Mutations in a minibinder against a Demequina VOC family protein

The target was a VOC family protein from Demequina.

Target sequence: MASVATYLNFDGNCLEAFEFYKGIFGGEFLGEPMRMGDVPPSPGMPPLAPGEAERIMHVALETVAGHQIMGSDTMPSMGHVLRPGNTTYINLMVDTEEEARDLFTALSDGGEVEMPPTPMFWGDLYSAFTDRFQIQWMVIAPLEEELGHS

Starting binder: HRLRRRTFELPPRRPGREGTVTAEIRGDEIVGLLLRGPKRTEPVSAAEVEKRLRQIAEAYRVSLDDFKRFLLGEEPLSQ

Folding the sequences together gives this model.
Amino acid sequence: MASVATYLNFDGNCLEAFEFYKGIFGGEFLGEPMRMGDVPPSPGMPPLAPGEAERIMHVALETVAGHQIMGSDTMPSMGHVLRPGNTTYINLMVDTEEEARDLFTALSDGGEVEMPPTPMFWGDLYSAFTDRFQIQWMVIAPLEEELGHS
Amino acid sequence: HRLRRRTFELPPRRPGREGTVTAEIRGDEIVGLLLRGPKRTEPVSAAEVEKRLRQIAEAYRVSLDDFKRFLLGEEPLSQ
């Protein structure tokens, strides 16, 4: 089956980030988080550098509408450099203003707010921010007037 | 001192979220807006123009100054 997920990269704090997201989105990790030290050594592979055994190789969590986020830590021994940027946002399109405000409040805590939840004339409550782990989010919901009871 | 109007359709951010901005212009200043959404049309007084333009510009990922120049019909910056 085809699917889409969002893969996030961290520099040693992946598990902290995913515990944070789990507390907000609820549910359980999809399987146990896998650490580098849990992987059997391969012949010819160099040993892990100090501290690398605790780094996350893979973790996954379901968020809104069945969409999965996944994450891993970089390994300093592999020379990867993270470059947080402004070209990608995870856009949570949720059903109600209350849900949107709750997600905004929880996810933006400790981060940097670009726009707080704002009713826009085109019929959405809109917010945008960077969380404390450098992940960029938008959260939107229809304004109650757009839902109507007609 | 003549009042003129320019109307621009915003690309919808998602289906069913169409919006039209009409800027009311005097000289080189935007002195009012008419914001048309799917369910209603909202006039914006001169006192609120700056705030509303900033919110729209931020949602569309453009600078406020570029958005104002666009609404005023000023020349592109490519010279």

All structures and binding outcomes here were predicted computationally, not measured.

1. Binder Gly19, which grazed target Phe121, was changed to Ala, and Arg40, salt-bridged to target Glu145, to Tyr. The variant scored below the starting design, which remained the baseline. Ala19 rested against Phe121, but Tyr40 only brushed target Glu146 and His149. The lost charge pair probably outweighed the added methyl contact.

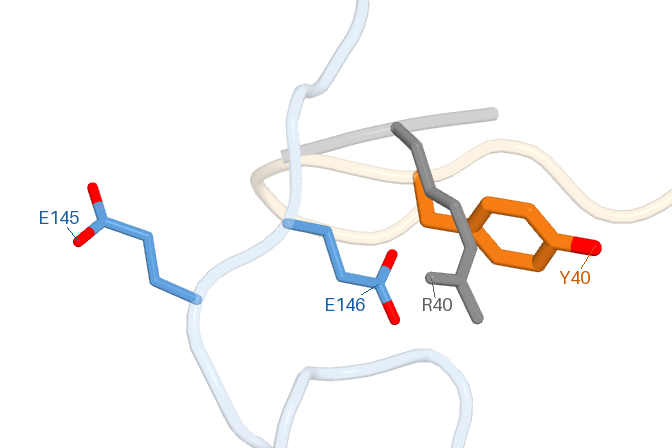
Arg40 to Tyr beside target Glu145 and Glu146, with the old side chain gray, the new one orange and target residues blue. Throughout, dashed lines are the polar contacts of just the one model drawn; the discussion ignores those that don't recur across predictions.

2. The mutations were Arg17 to Thr, Gln55 to Arg and Arg61 to Gly. Arg17 had lain along target Trp122, Gly123 and Asp124, pairing with the last, and Gln55 had touched target Thr118. Arg61 had contacted target Tyr89, hydrogen-bonded to Tyr126 and paired with Glu114. Predicted affinity fell sharply. No reliable pose emerged, plausibly because two salt bridges were removed together.

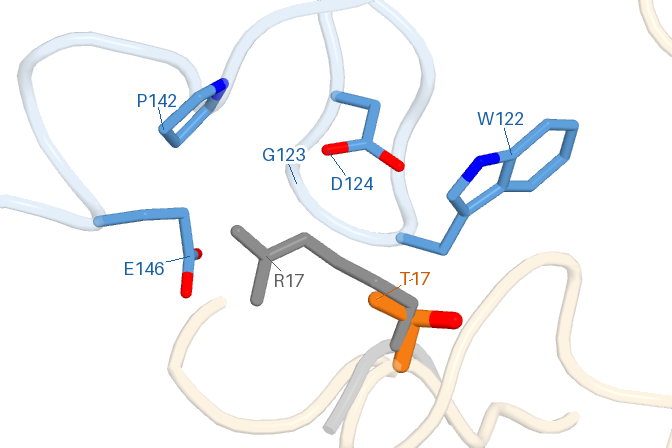
Arg17 to Thr, overlaid on the earlier pose, near target Trp122, Gly123 and Asp124.

3. Leu35 to Val altered a strand residue touching target Phe121, and Arg61 to Val replaced the partner of target Glu114 and Tyr126. This was predicted to weaken binding greatly, and the binder could not be placed with confidence. Valine is shorter than either original and cannot replace arginine's polar bonds, so both sites may have suffered.

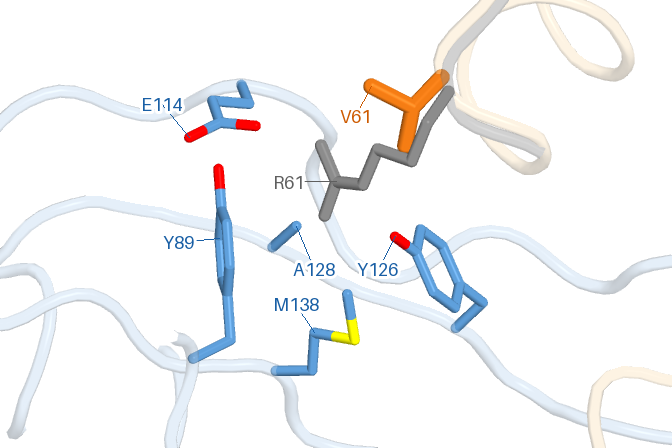
Arg61 to Val, overlaid on the earlier pose, near target Tyr89, Glu114 and Tyr126.

4. This step combined Arg14 to Ile, Glu18 to Asp and Arg36 to Lys. Arg14 had formed a salt bridge with target Asp124, while Glu18 and Arg36 had skimmed target Trp122 and Phe121, respectively. The variant scored far below the baseline. Its pose was uncertain, but the other mutations were conservative, making the lost Arg14 charge the likeliest cause.

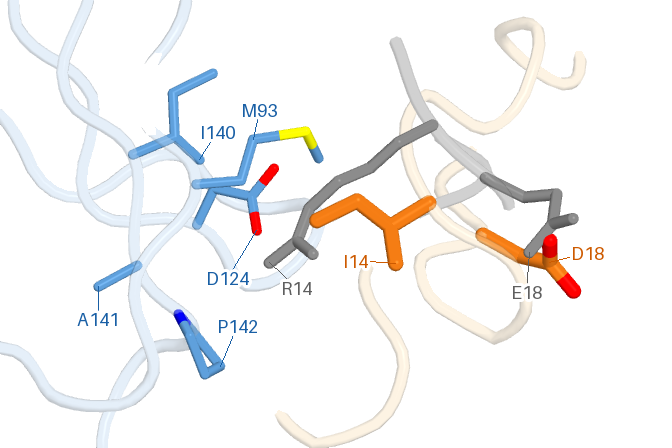
Arg14 to Ile and Glu18 to Asp, with target Asp124, Ile140 and Pro142.

5. Arg14 to Lys and Arg61 to Gly altered the partners of target Asp124 and Glu114, while Leu64 to Ser changed a helix residue with no stable target contact. The set was expected to reduce affinity severely, and it gave no dependable pose. Lysine kept the charge at 14, so suspicion fell more on Gly61, although Ser64 might have loosened the fold.

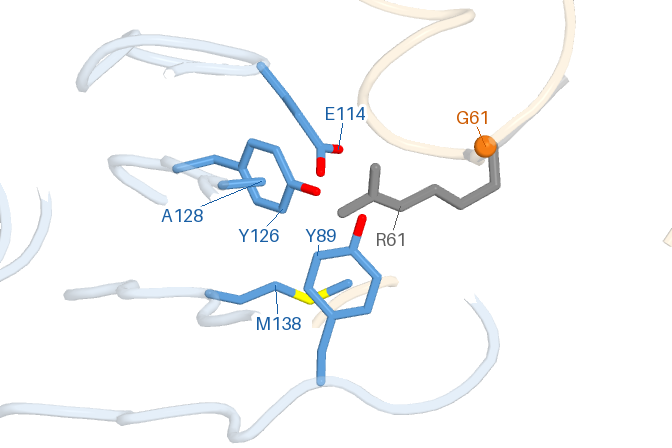
Arg61 to Gly, overlaid on the earlier pose, near target Tyr89, Glu114 and Tyr126.

6. His1 to Gln, Val21 to Ile and Glu24 to Ile were made together. Only Val21, on the second strand, had consistently touched the target, at Phe121. Predicted affinity dropped steeply. No trustworthy pose was found, and the original contacts did not explain the loss.

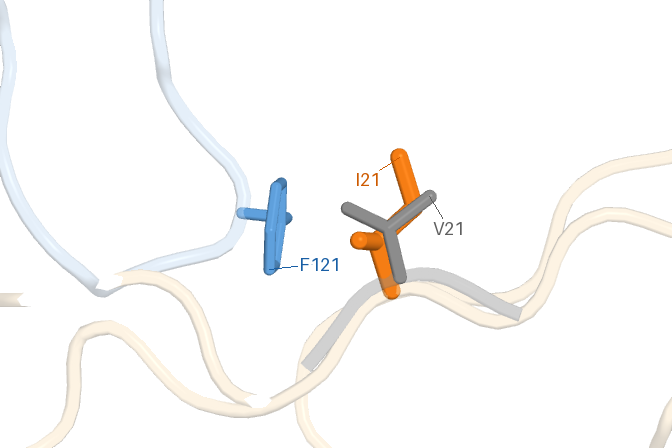
Val21 to Ile, overlaid on the earlier pose, beside target Phe121.

7. Val21 to Ile was paired with Arg36 to Glu and Glu58 to Ile. Val21 had rested on target Phe121, Arg36 had grazed it, and Glu58, in the first helix, had touched target Met115. The combination was predicted to strengthen binding and became the baseline. Ile21 and Glu36 made much the same contacts as before, while Ile58 lay against both Glu114 and Met115 of the target. A nonpolar side chain may suit the methionine and avoid repelling Glu114, although no mutation was isolated. Evidently Ile21 could be tolerated, despite step 6.

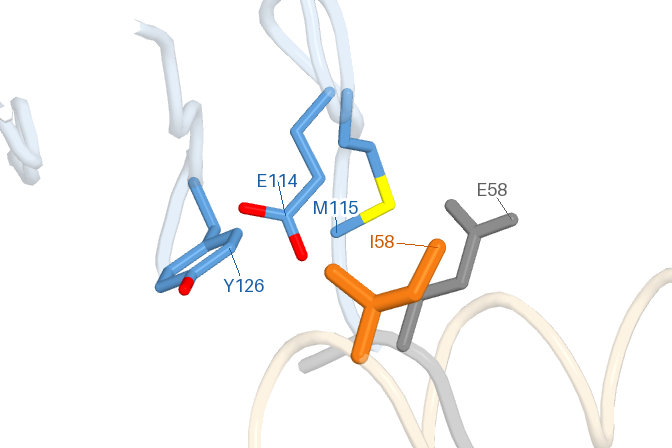
Glu58 to Ile with target Glu114, Met115 and Tyr126.

8. Binder Pro38, set against target Trp122, became Glu, and Glu42, at the fringe of target Phe121, became Ile. The variant scored well below the new baseline. Neither replacement held a target contact, and the pose shifted, drawing binder Leu10 off Phe121 and Arg13 off Trp122. Proline may both cover the tryptophan ring and hold its own loop in shape.

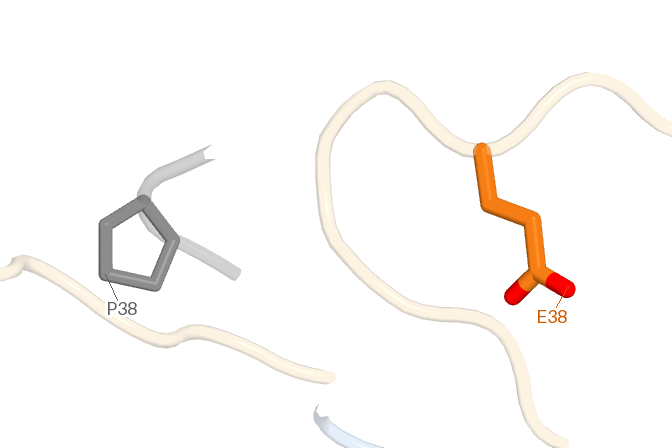
Pro38 to Glu, with the old binder overlaid on the new pose and no target residue near enough to draw.

9. Three loop arginines were replaced: Arg13 to Pro, Arg14 to Glu and Arg17 to Glu. Arg13 had touched target Trp122, Arg14 had paired with target Asp124, and Arg17 now bridged both Asp124 and Glu146. Predicted affinity fell markedly. Pro13 still met Trp122 and Glu14 reached target Ile140, but the loop's salt bridges vanished. Negative charges probably suited this acidic patch poorly.

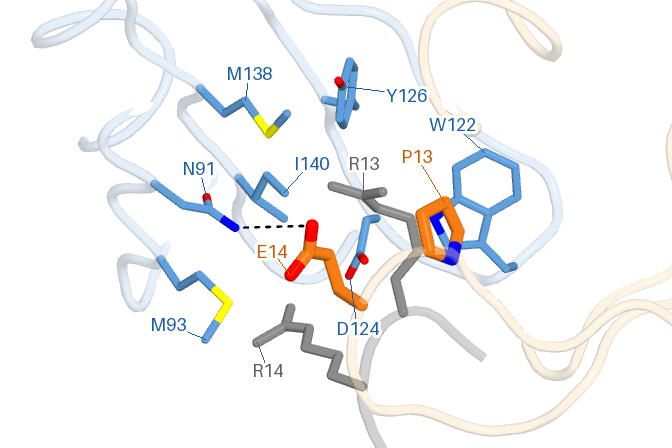
Arg13 to Pro and Arg14 to Glu, with target Trp122, Asp124 and Ile140.

10. The mutations were Leu10 to Asn, Arg52 to His and Ile56 to Val. Leu10 and Ile56 had pressed against target Phe121, Ile56 also met Trp122, and Arg52 had brushed Phe121. Binding was predicted to weaken substantially. Asn10 only skimmed the rings, His52 made no lasting contact and Val56 lost Trp122. Smaller or more polar side chains probably covered the aromatic pair less well.

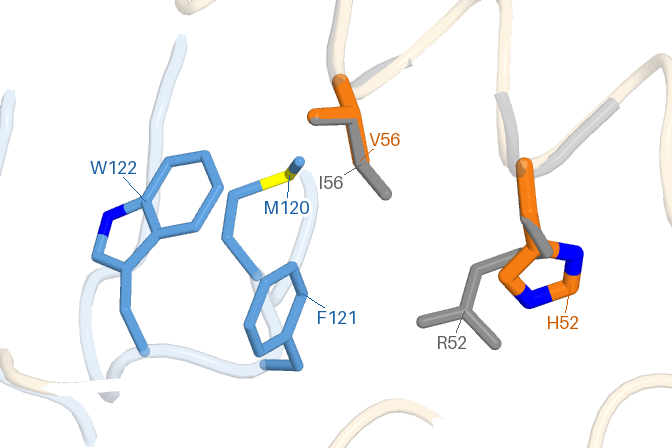
Arg52 to His and Ile56 to Val, with target Met120, Phe121 and Trp122.

11. Arg17 to Tyr replaced the partner of target Asp124 and Glu146, Thr20 to Glu altered a slight contact with target Phe121, and Tyr60 to Trp enlarged a residue against target Trp122. The result scored far below the baseline. Trp60 and Glu20 kept the old contacts, and Tyr17 stayed along Trp122 to Asp124 while reaching target Pro142. Its salt bridges were gone, however, as was that of binder Arg40, suggesting that packing could not substitute for charge.

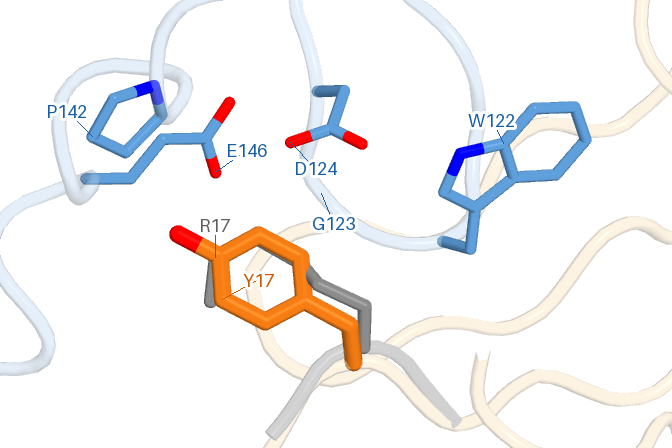
Arg17 to Tyr with target Trp122, Asp124, Pro142 and Glu146.

12. Binder Arg13, which leaned on target Trp122, became Gln, and Glu75, without a regular target contact, became Ala. Predicted affinity rose, and both mutations entered the baseline. Gln13 only grazed Trp122 and Ala75 still made no contact, so the contacts did not explain the gain. Unlike Arg14 and Arg17, Arg13 had had no salt bridge to lose.

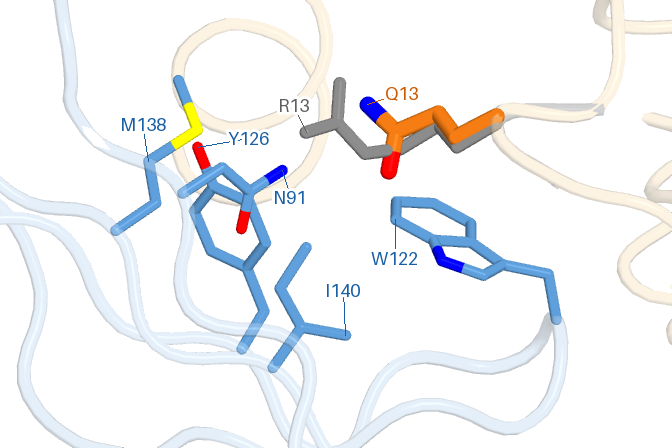
Arg13 to Gln with target Trp122, Tyr126 and Ile140.

13. Arg17 to Lys changed the residue bridging target Asp124 and Glu146, and Ile58 to Ala trimmed the one against target Glu114 and Met115. The pair was expected to reduce affinity considerably. Lys17 kept the Asp124 bridge and hydrogen-bonded to the target's Gly123 backbone but lost Glu146, while Ala58 made only glancing contacts. Arginine's broader charged group and isoleucine's bulk may both have mattered.

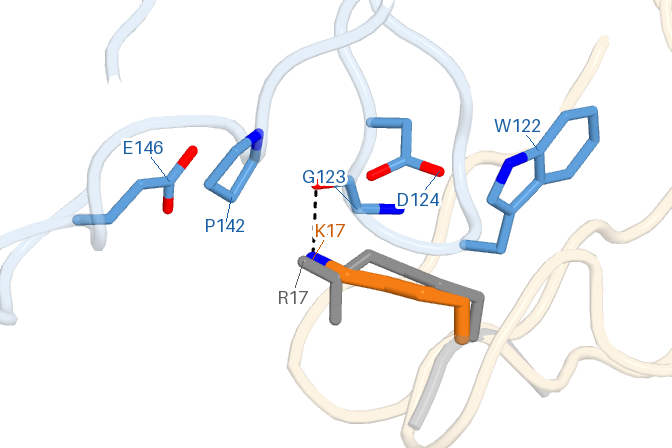
Arg17 to Lys with target Gly123, Asp124 and Glu146.

14. Gly19 to Glu added a side chain at the edge of target Phe121, and Gln55 to Glu altered a helix residue now touching target Met115. Predicted affinity fell a long way. Glu55 kept its contact and Glu19 met Phe121 and Trp122, but binder Leu10 and Arg17 lost their packing against Trp122. A side chain at 19 may have crowded the loop, and both mutations brought negative charge to an acidic surface.

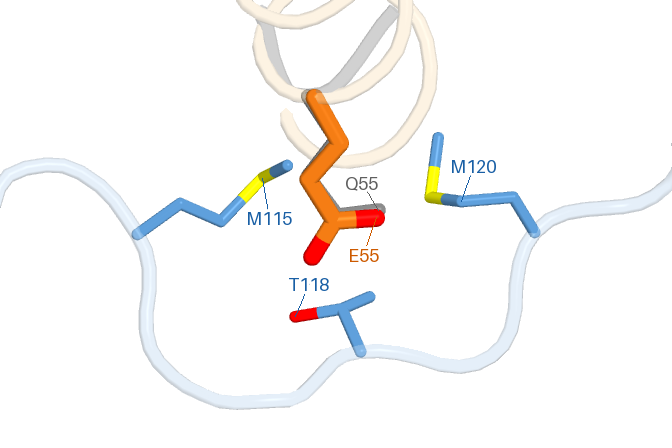
Gln55 to Glu with target Met115, Thr118 and Met120.

15. This step made Arg17 to Glu, Glu18 to Asn and Leu35 to Met. The originals had, respectively, paired with target Asp124 and Glu146, brushed Trp122 and rested on Phe121. The variant scored much lower than the baseline. Met35 retained Phe121 and Asn18 lost contact, while Glu17 sat close to the like charge of Asp124. Turning attraction into repulsion was the probable cause.

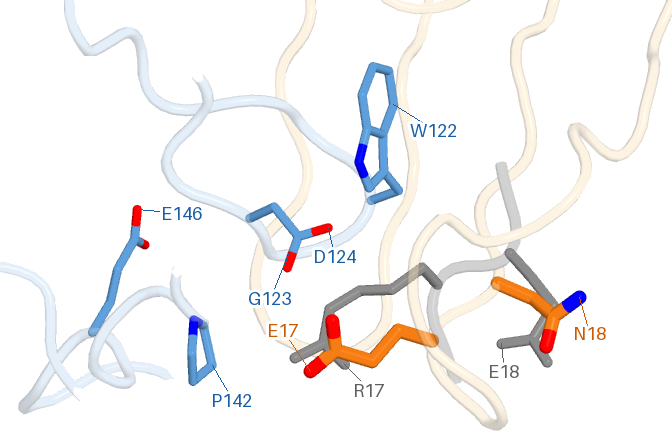
Arg17 to Glu and Glu18 to Asn, with target Trp122, Asp124 and Glu146.

16. Binder Gln13, lightly touching target Trp122, became Lys, and Gln55, against target Met115, became His. The mutations were predicted to weaken binding. Lys13 lay more fully on Trp122, and His55 added target Thr118, so the contacts offered no clear reason for the decline.

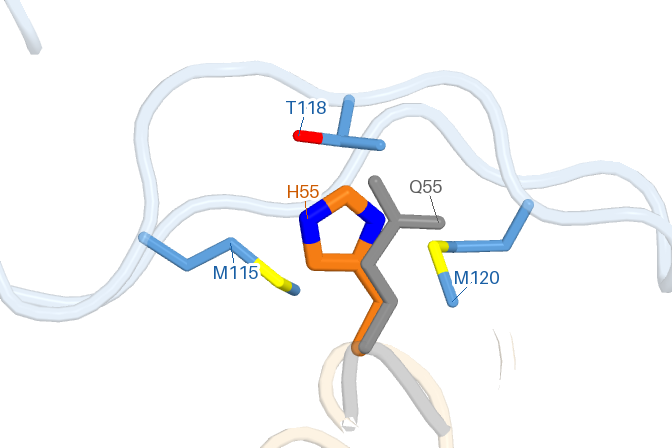
Gln55 to His with target Met115, Thr118 and Met120.

17. Leu10 to Pro and Pro38 to Leu changed two loop residues touching target Trp122, with Leu10 also meeting Phe121. Predicted affinity dropped heavily, and no credible pose remained. Both sites stayed nonpolar, so moving proline's backbone constraint may have distorted the loops around the rings.

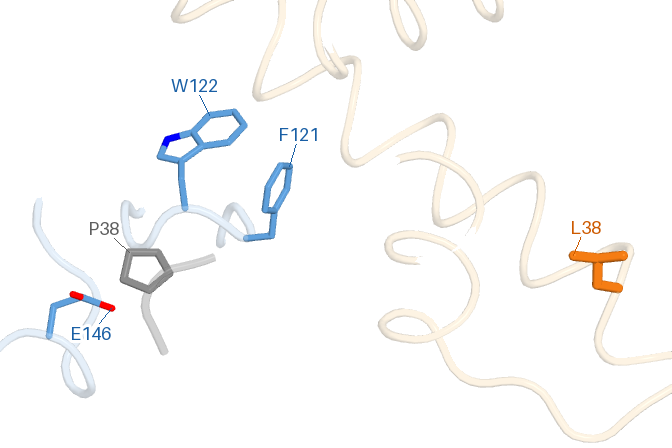
Pro38 to Leu, overlaid on the earlier pose, near target Phe121 and Trp122.

18. The mutations were Gln13 to Asp, Pro38 to Arg and Gln55 to Ala. Gln13 had grazed target Trp122, Pro38 had rested on it, and Gln55 had touched target Met115. The variant scored far below the baseline and could not be positioned reliably. Acidic, nonpolar and basic replacements of Pro38 had now all accompanied large losses, suggesting a need for proline, although it was never mutated alone.

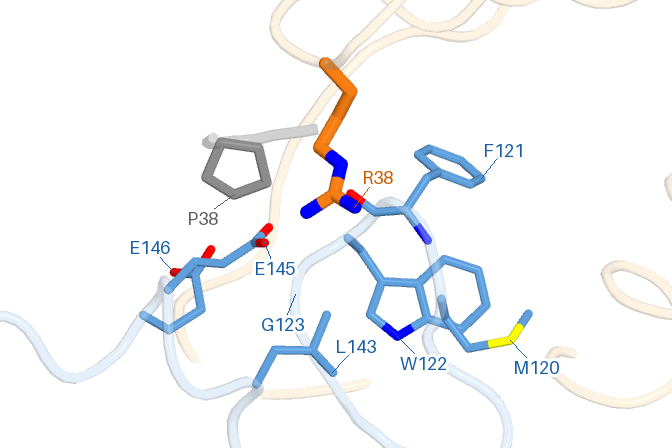
Pro38 to Arg, overlaid on the earlier pose, near target Trp122, Glu145 and Glu146.

The best design came from step 12 and carried Arg13 to Gln, Val21 to Ile, Arg36 to Glu, Glu58 to Ile and Glu75 to Ala. It scored far above the starting design, and its interface was predicted with confidence.

Final binder: HRLRRRTFELPPQRPGREGTITAEIRGDEIVGLLLEGPKRTEPVSAAEVEKRLRQIAIAYRVSLDDFKRFLLGEAPLSQ

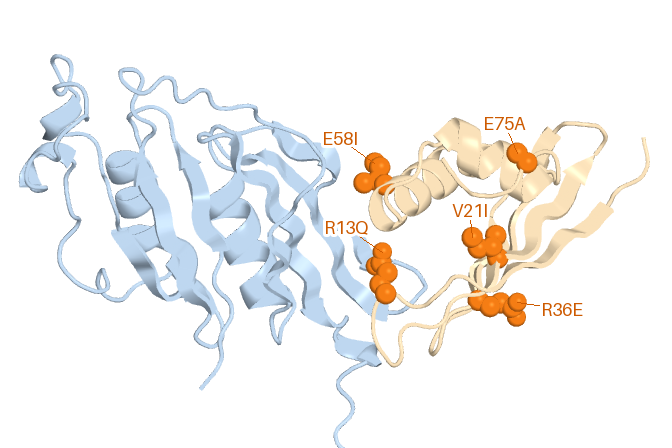
The final complex, with the target pale blue, the binder pale orange and side chains differing from the start as orange spheres.

The predictions favored a binder that enclosed target Phe121 and Trp122 with nonpolar side chains. Binder Leu10 and Ile56 met both rings, Ile21 and Leu35 met Phe121, and Pro38, Ala59 and Tyr60 met Trp122. Nearby, bulky Ile58 appeared to suit target Met115, which binder Gln55 also touched.

Around this core, the predictions favored arginines facing the target's acids: binder Arg14 and Arg17 at Asp124, Arg17 also at Glu146, Arg40 at Glu145, and Arg61 at Glu114, with hydrogen bonds to Tyr89 and Tyr126. They disfavored replacing these arginines, even with lysine at 14 or 17, placing acids near target Asp124, shrinking the nonpolar core, or altering binder Gly19 or Pro38. Because every step combined mutations, these preferences for individual positions remained inferences.